# Reading a minibinder's interface with a Ryr domain, substitution by substitution

The target comes from a Ryanodine receptor Ryr domain-containing protein of Phycisphaerales bacteria.

Target sequence: MSRPRDVLPPDRLADAAEAALQAAVEFADHNNGAWVYPAALMGTPDQPDCLAPYTKWEIEQACEFLVRLGYIEKRAA

Its binding site combines helical surfaces, a strand running from Ile72 to Ala76, and loops that include Trp35, Tyr37 and Tyr71. The binder has 90 residues and meets this site with a strand, a loop and its first and third helices.

Starting binder: QSPVDFYKPKAGVSANLEDNLLDVLEELAAKQSASLAKKVKKIKKKIKKIKDPEARKKFRKALVKFIAALQNGDEDAIEDFIDFLLKLVA

Predicted complex (target, then binder):
């Protein structure tokens, strides 16, 4: 039986995806097209403000959703 | 060192999730008909001019339902979704 934390509700996913997309686009813009792991910025002094309301897991789910939609590319480190 | 996944926006992708979701809707609509894709283009133009908070809230709720449909792989109901959005922006 899946726990509620294993499935991100669509309204929460939309909000988290907006935040994750904004963070990734801004990072690339300010860092000459560099790749980013937005969850690694969380809990650090460099955390983008838009990520503050979310957990690491939520931002990871949001990024995977954005990859599924074809808006961001994914690369292993 | 733990491996982590890195992400990069594809070229031409907007920071605005709504714009990106409407682009997905237009692509799906075009697979069904050019007429349906034309309706989505009309929605995209009109929604940029809507400032009324109630209308923006209704639009957001409709997009969340579209996200839910995408999560479930239920792409067949997009015509009714598009007609709803057209009424919303009218």
């Amino acid at each position: 039986m899946s726990r509620p934390r294993d499935v991100l509700p669509p309204d929460r996913l939309a909000d988290a995806a907006e935040a994750a997309l904004q963070a990734a686009v801004e990072f690339a813009d300010h860092n000459n097209g560099a790749w980013v792991y937005p969850a690694a910025l969380m809990g650090t002094p460099d955390q983008p403000d838009c990520l503050a309301p979310y957990t690491k897991w939520e931002i990871e789910q949001a990024c995977e959703f954005l990859v599924r939609l074809g808006y961001i590319e994914k690369r292993a480190a | 060192q733990s491996p982590v996944d890195f992400y990069k926006p594809k070229a031409g992708v907007s920071a605005n999730l709504e714009d990106n979701l409407l682009d997905v809707l237009e692509e799906l609509a075009a697979k069904q008909s050019a007429s349906l894709a034309k309706k989505v283009k009309k929605i995209k133009k009109k929604i940029k001019k809507i400032k009324d908070p109630e209308a923006r809230k209704k639009f957001r709720k409709a997009l969340v339902k579209f996200i839910a449909a995408l999560q479930n792989g239920d792409e067949d109901a997009i015509e009714d979704f598009i007609d709803f959005l057209l009424k919303l922006v009218a």

All structures and binding outcomes here come from computation, not measurement. Each mutant is made from, and compared with, the working design, the best one so far. Substitutions are always in the binder.

## Val4→Ile + Lys10→Ala

In the binder's loops, Val4 touches target Tyr37 and forms a backbone hydrogen bond with Ala77. Lys10 lies against target Gly70, Tyr71 and Glu73. What happens when one grows and the other shrinks?

Result: The mutant ranks lower and is dropped. Its placement on the target is too uncertain to read contacts from, so neither substitution can be blamed individually.

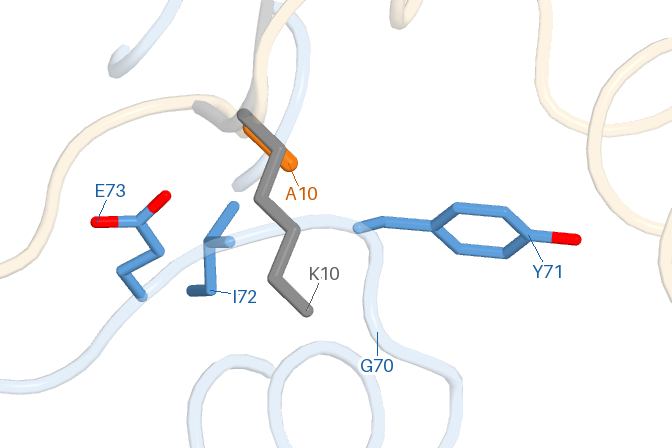
Lys10→Ala near target Tyr71 and Glu73, with the old side chain gray, the new one orange and target residues blue. The close-ups each come from a single predicted structure, whose polar contacts are dashed; a bond that most other predictions lack is treated as absent in the text.

## Phe6→Leu + Ala68→Gln

Phe6, on the strand, contacts target Trp35, Val36, Tyr37 and Ala77. Ala68, in the third helix, touches target Pro10. How do a smaller hydrophobe and a longer polar side chain fare?

Result: The ranking hardly moves, and the working design stays. Both new residues keep the old partners, suggesting that position 6 does not need an aromatic ring.

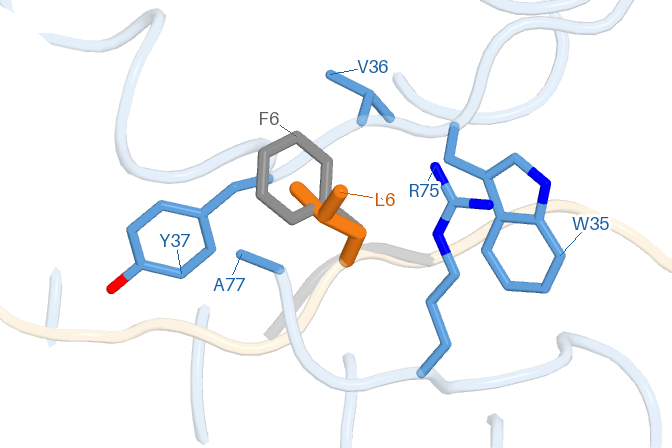
Phe6→Leu beside target Trp35, Val36 and Tyr37.

## Val24→Thr + Ala68→Leu

Val24, in the first helix, rests against target Tyr71, while Ala68 meets target Pro10. What comes of adding a hydroxyl at one and nonpolar bulk at the other?

Result: The modelled interaction gets much stronger, and this becomes the working design. Thr24 hydrogen-bonds to target Tyr71, which binder Leu17 and Leu21 now also touch. Leu68 reaches target Leu13 and Phe65, while binder Ile67 loses contacts. A new polar bond and a better-filled hydrophobic patch could both contribute.

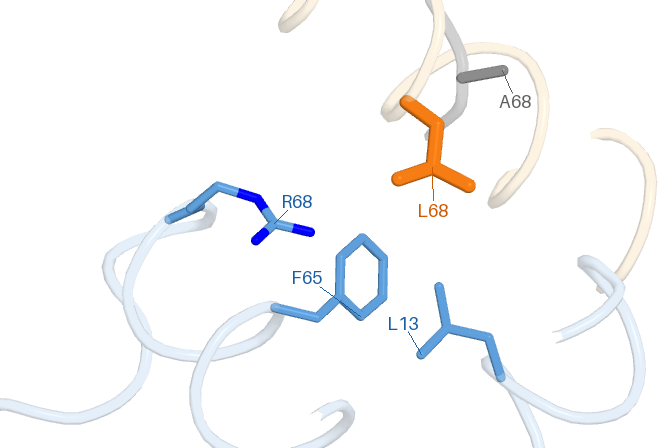
Ala68→Leu near target Leu13, Phe65 and Arg68, with the old binder laid onto the new pose.

## Asp5→Leu

Asp5, on the strand, touches target Lys74 but sits near the like-charged Glu64. Does removing its charge matter?

Result: Predicted binding is about the same, so Asp5 stays. Leu5 touches target Ala76 instead, and binder Leu68 slips off target Leu13. Relief from repulsion may be offset by the lost contacts.

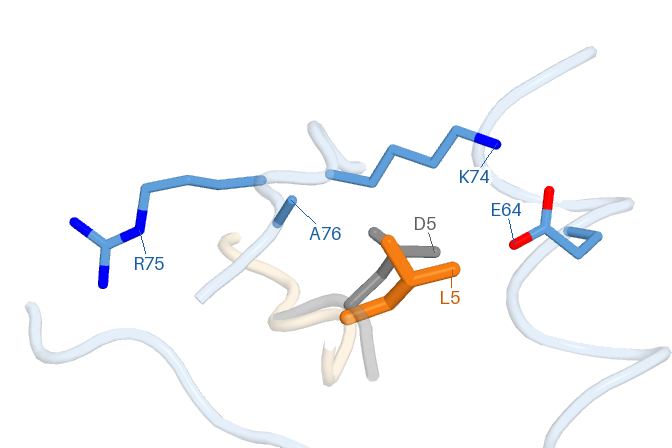
Asp5→Leu among target Glu64, Lys74 and Ala76.

## Lys10→Ile + Thr24→Tyr

Lys10 runs along target Gly70, Tyr71 and Glu73, and Thr24 hydrogen-bonds to Tyr71. How does this region respond to a branched hydrophobe and a large ring?

Result: The pair is computed to be strongly unfavorable and is discarded. Ile10 keeps the backbone bond to target Tyr71 and touches Ile72 and Glu73, but Tyr24 only grazes Tyr71. Losing threonine's hydrogen bond is a plausible cause, though losing lysine's charge may also count.

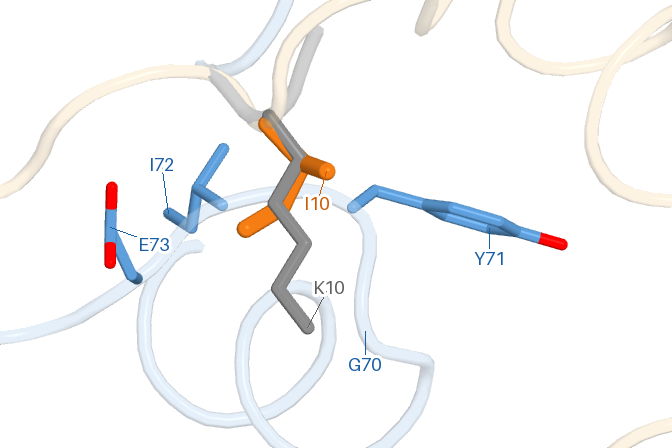
Lys10→Ile along target Gly70 to Glu73.

## Lys61→Arg

Lys61, in the third helix, touches target Asp11. Can a different positive side chain make a difference?

Result: The mutant is predicted to bind better and becomes the working design. Arg61 keeps the contact and adds a salt bridge to target Asp15, although Leu68 leaves target Leu13. Arginine's longer reach and broad charged tip probably suit this acidic helix face.

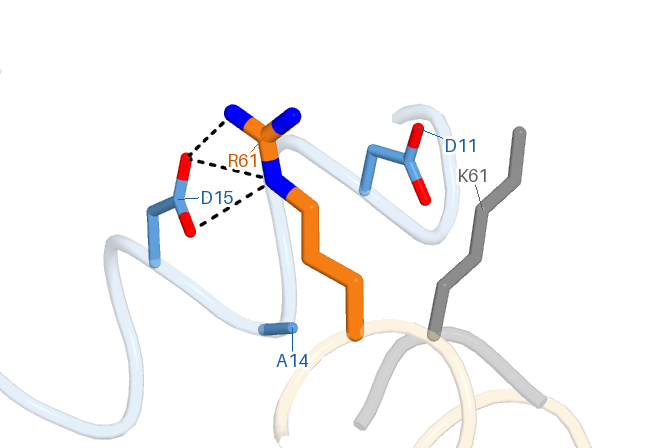
Lys61→Arg facing target Asp11, Ala14 and Asp15.

## Phe6→Ala + Lys8→Arg

Phe6 covers target Trp35 through Tyr37. Lys8, further along the strand, touches target Trp35 and hydrogen-bonds to the backbone of Gly33. What follows from removing the ring and exchanging the base?

Result: This mutant ranks higher, and both substitutions are carried forward. Ala6 retains target Trp35 and its backbone bond to Arg75. Arg8 trades the Gly33 bond for a salt bridge with target Glu73, and binder Tyr7 gains target Tyr37. Either substitution could be responsible, but the ring appears dispensable.

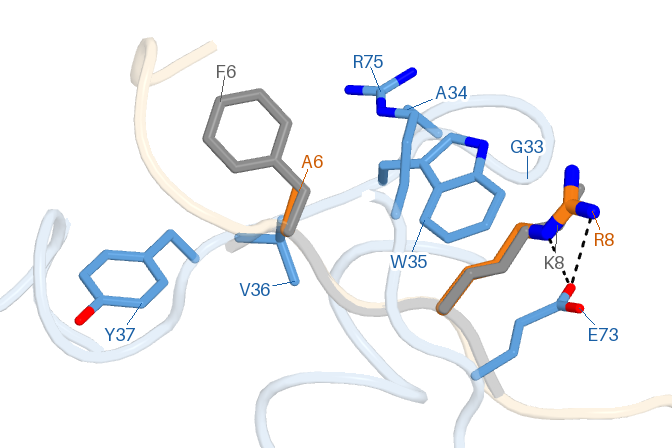
Phe6→Ala and Lys8→Arg near target Trp35, Tyr37 and Glu73.

## Pro9→Ile + Leu21→Tyr

Pro9, on the strand, nestles against target Ala24, Val25 and Ala28. Binder Leu21, in the first helix, contacts target Tyr71 and bonds to it through its own backbone. How are larger side chains received here?

Result: The modelled interaction gets far weaker, and neither is kept. Ile9 swaps its partners for target Leu21. Tyr21 reaches target Phe65 and Leu69 but loses the hydrogen bond, and binder Arg60 loses its bridge to target Asp15. The added bulk may unseat the binder.

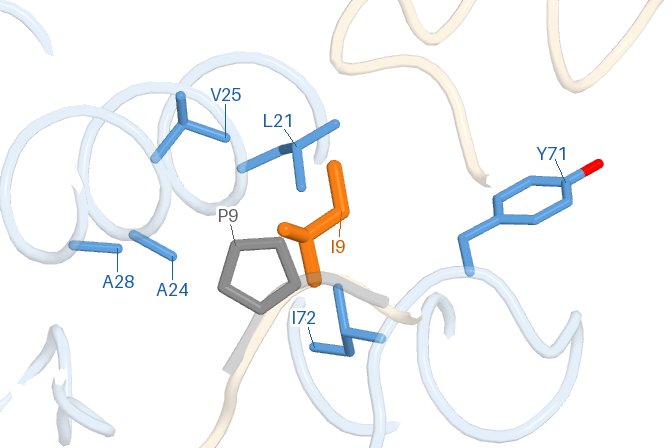
Pro9→Ile near target Leu21, Ala24, Val25 and Ala28.

## Asp5→Lys

Asp5 now forms a salt bridge with target Lys74, still close to Glu64. What does reversing its charge do?

Result: The ranking is essentially unchanged, and the working design stands. Lys5 touches target Tyr37 and Lys74 and pairs with Glu60. Exchanging one salt bridge for another may leave little net difference.

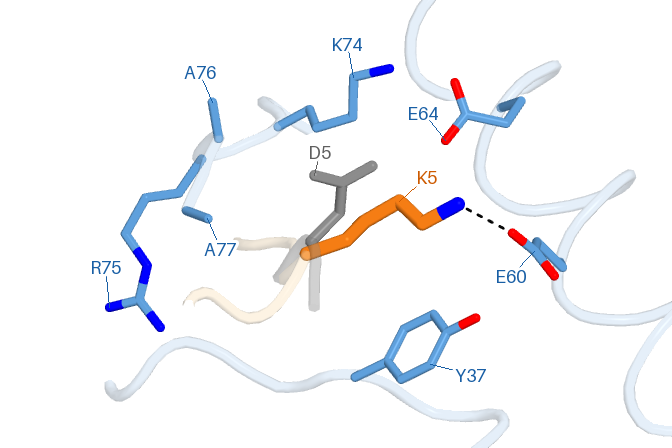
Asp5→Lys among target Tyr37, Glu60, Glu64 and Lys74.

## Tyr7→Leu + Ala15→Asp

Tyr7, on the strand, sits among target Tyr37, Pro38, Cys63, Val67, Ile72 and Lys74 and hydrogen-bonds to Glu64. Ala15, in the loop, touches target Val25. What do a leucine and an acid bring?

Result: Predicted binding is worse, so the pair is set aside. Leu7 loses target Tyr37, Val67 and the Glu64 bond, while binder Asp15 lands near the like-charged target Glu26. An underfilled pocket and repulsion are both plausible costs.

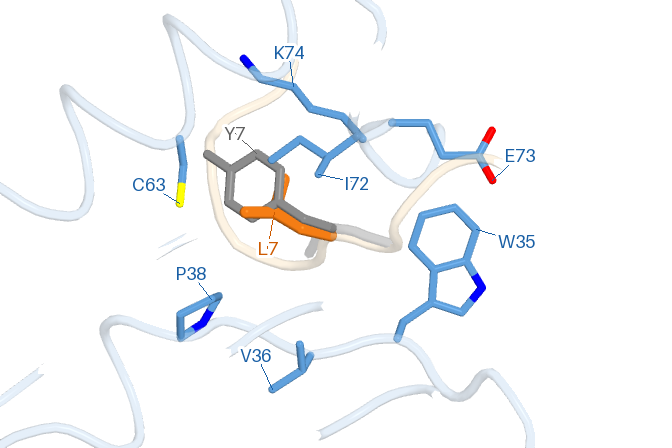
Tyr7→Leu among target Pro38, Cys63, Ile72 and Lys74.

## Val13→Ala + Arg61→Trp

Val13, in the loop, touches target Tyr71, and Arg61 engages target Asp11 and Asp15. What changes with a smaller hydrophobe and a neutral ring?

Result: The mutant ranks lower and is not adopted. Ala13 still meets target Tyr71, but binder Lys10 loses side-chain contact with Tyr71 and Glu73. Trp61 hydrogen-bonds to target Asp15 and the Asp11 backbone, which may be a poor exchange for a salt bridge.

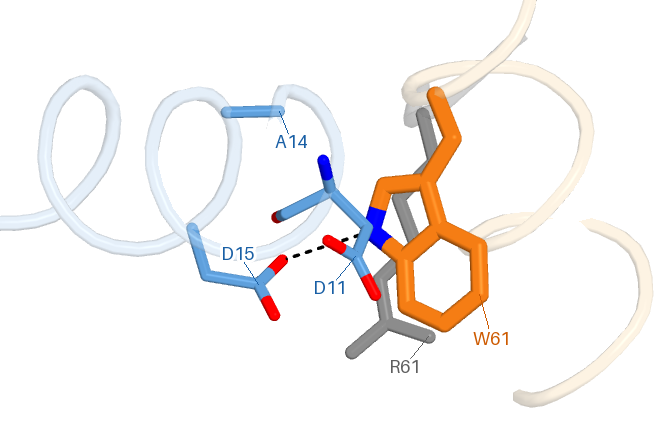
Arg61→Trp facing target Asp11, Ala14 and Asp15.

## Asp5→Leu, alongside Ala6, Arg8 and Arg61

Asp5 still pairs with target Lys74 near Glu64, but the binder has changed since leucine was first tried. What does that substitution do now?

Result: It is computed to be favorable and joins the working design. Leu5 spans target Tyr37, Lys74 and Ala76, and binder Val4 regains its backbone bond to target Ala77. Perhaps removing the Phe6 ring has freed Tyr37 for leucine, a reminder that a substitution's value can depend on its neighbors.

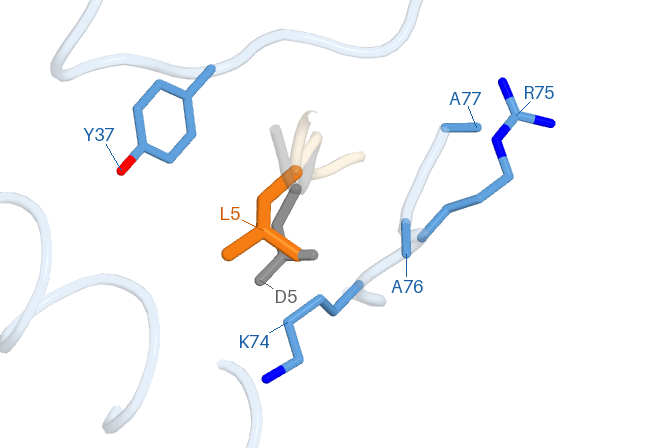
Asp5→Leu against target Tyr37, Lys74 and Ala76.

## Ser14→Tyr + Leu68→Phe

Ser14, in the loop, only skims target Leu21 and Val25, while Leu68 rests on target Phe65. How do aromatic rings fare at these spots?

Result: The modelled interaction weakens, and the working design is retained. Neither ring finds a new partner. Binder Arg61 gains a salt bridge to target Asp11 as binder Lys65 loses one, so the contacts leave the decline unexplained.

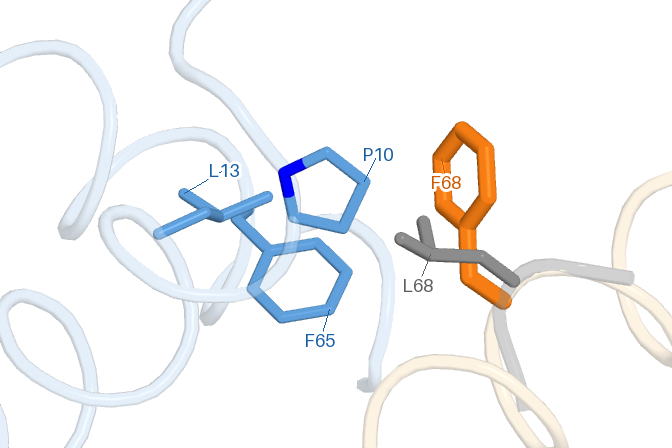
Leu68→Phe near target Pro10, Leu13 and Phe65.

## Leu5→Gln + Arg61→Lys

Leu5 contacts target Tyr37, Lys74 and Ala76, and Arg61 bridges to target Asp15. What is the effect of an amide at the first and lysine at the second?

Result: The mutant is predicted to bind much worse and is discarded. Gln5 keeps only target Lys74, and Lys61 touches Asp11 without the Asp15 bridge. Binder Lys65 also loses its bridge to target Asp11. Both substitutions undo earlier gains, so they probably share the cost.

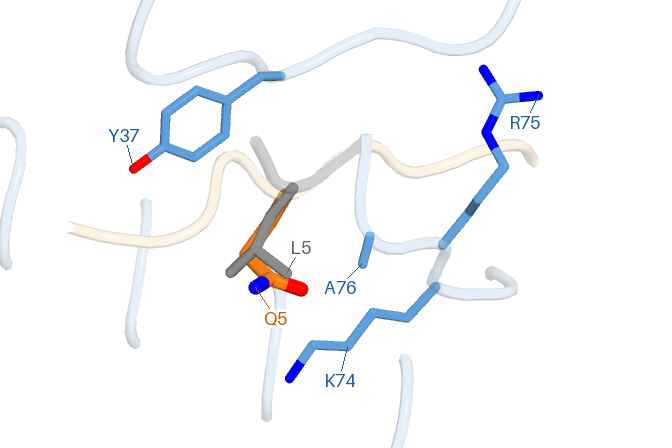
Leu5→Gln near target Tyr37, Lys74 and Ala76.

## Tyr7→Phe

Tyr7 occupies its largely nonpolar pocket and hydrogen-bonds to target Glu64. How much does its hydroxyl matter?

Result: Removing it is computed to be unfavorable, so tyrosine stays. Phe7 preserves the ring's contacts and the backbone bond to target Val36, losing only the Glu64 bond. This clean comparison suggests that the hydrogen bond itself contributes.

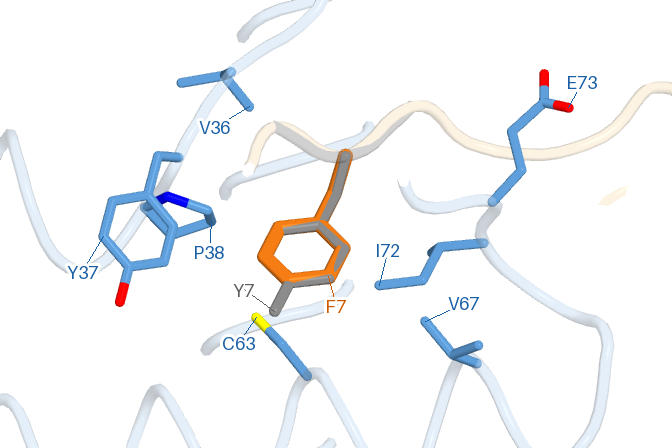
Tyr7→Phe among target Tyr37, Pro38, Cys63, Val67 and Ile72.

## Gln71→Glu

Gln71, in the third helix, has only marginal contact with target Phe65, Arg68 and Leu69. What does a negative charge do here?

Result: The mutant ranks about level with the working design and is not kept. Glu71 does form a salt bridge with target Arg68. At the interface's edge, that pairing may barely repay the cost of displacing water.

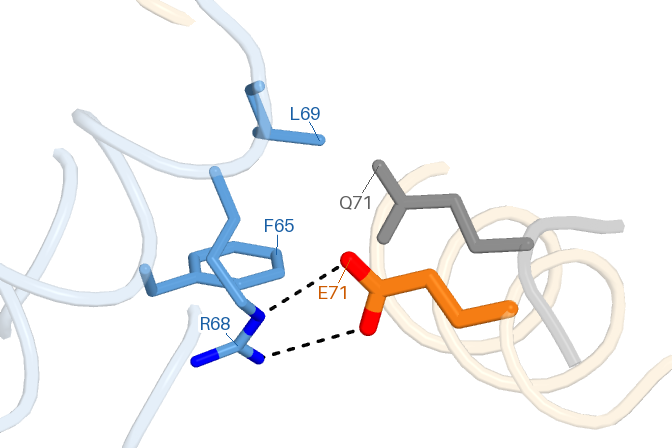
Gln71→Glu near target Phe65, Arg68 and Leu69.

## Pro9→Lys + Glu18→Arg

Pro9 contacts target Ala24, Val25 and Ala28. Binder Glu18, in the first helix, just brushes the target's own Glu18. What happens when both become positive?

Result: The modelled interaction gets stronger, making this the working design. Lys9 touches only target Val25, and Arg18 has no lasting partner. Binder Arg8 trades its Glu73 bridge for a bond to the target's Gly33 backbone. These contacts do not clearly explain the gain, though a more positive binder may suit the acidic surface nearby.

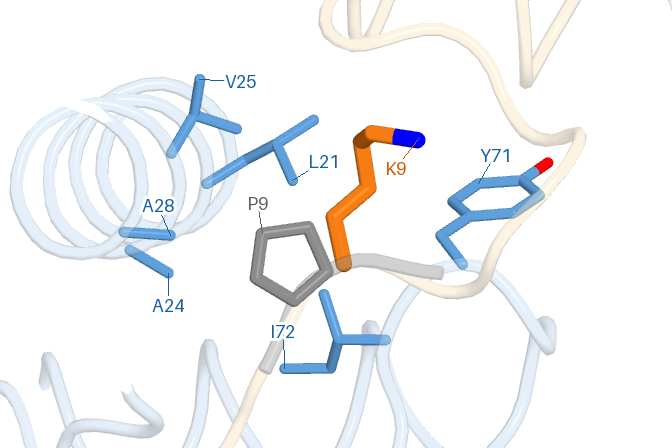
Pro9→Lys near target Ala24, Val25 and Ala28.

## Leu5→Asn + Arg61→Lys

Leu5 lies against target Tyr37 and Lys74. Arg61 touches target Asp11 and Ala14 and pairs with Asp15. How does a short amide combine with lysine?

Result: This mutant ranks far lower and is dropped. Asn5 loses target Tyr37, while Lys61 loses Ala14 and the Asp15 bridge. The pattern echoes the glutamine mutant, and again both losses probably matter.

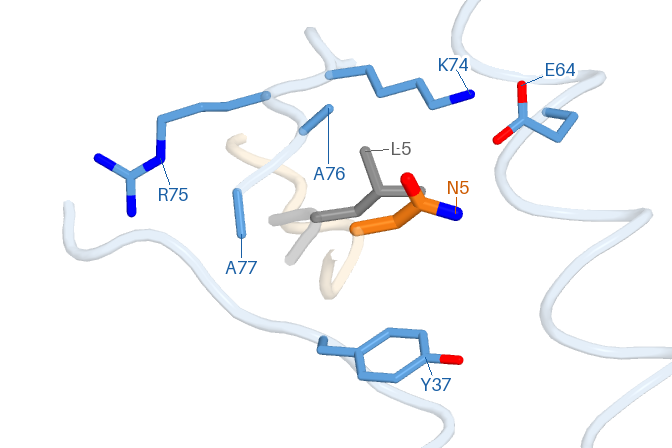
Leu5→Asn near target Tyr37, Glu64 and Lys74.

## Leu5→Phe + Ser14→Gly

Leu5 touches target Tyr37 and Lys74, while Ser14 makes faint contact with target Leu21. What comes of a larger hydrophobe and a more flexible loop?

Result: The pair is predicted to bind worse and is not kept. Phe5 leaves target Tyr37 for Ala76, binder Tyr7 also loses Tyr37, and Arg8 loses its bond to target Gly33. Gly14 remains peripheral. The ring may shift the strand, or glycine may loosen the loop.

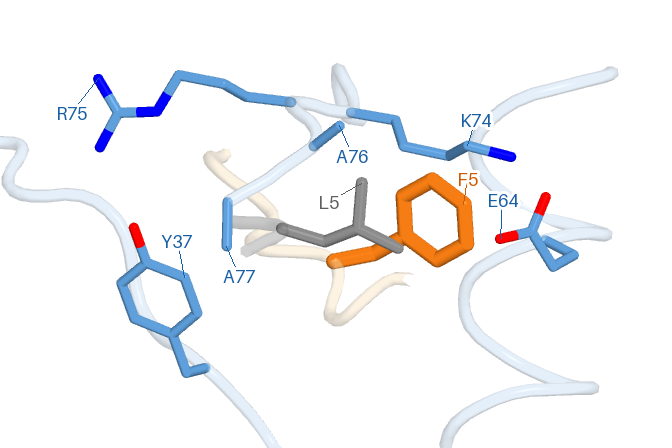
Leu5→Phe near target Tyr37, Lys74 and Ala76.

## What this target wants

The best design overall is the one that introduces Lys9 and Arg18, and it also carries Leu5, Ala6, Arg8, Thr24, Arg61 and Leu68. It ranks far above the start, with a confidently predicted interface.

Final binder: QSPVLAYRKKAGVSANLRDNLLDTLEELAAKQSASLAKKVKKIKKKIKKIKDPEARKKFRRALVKFILALQNGDEDAIEDFIDFLLKLVA

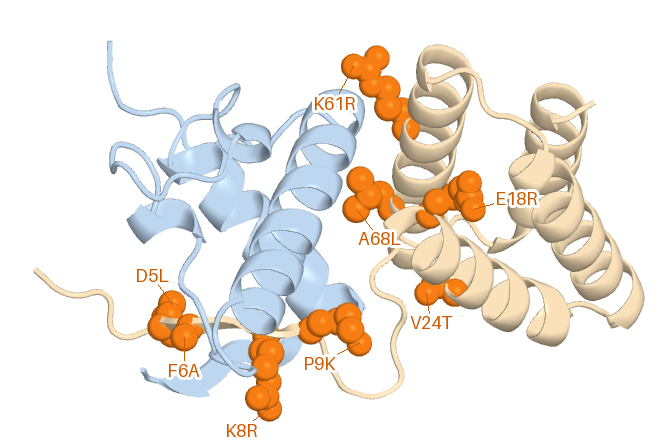
The final complex, with the target pale blue, the binder pale orange and side chains that differ from the start as orange spheres.

The predictions favor a binder strand held by backbone hydrogen bonds to target Val36, Tyr71, Glu73 and Arg75. Binder position 7 does best as tyrosine, its ring enclosed and its hydroxyl bonded to target Glu64. Leucine suits position 5 once Ala6 and Arg8 are in place.

Around target Tyr71, the favored arrangement is aliphatic side chains at binder positions 13, 17 and 21, with threonine at 24 offering a hydrogen bond. In the third helix, it is arginine at 60 and 61 facing the target's acidic Asp11, Asp15 and Glu18, and leucine at 68 against target Pro10, Leu13 and Phe65. Support for Ala6, Arg8, Lys9, Arg18, Thr24 and Leu68 comes from paired substitutions, so their separate value is uncertain.

The predictions argue against losing the Tyr7 hydroxyl or the Arg61 salt bridge. More tentatively, they disfavor replacing Lys10, or placing amides at 5, an acid at 15, or aromatic rings at 5, 21, 24 and 68. An added contact alone does not guarantee better predicted binding.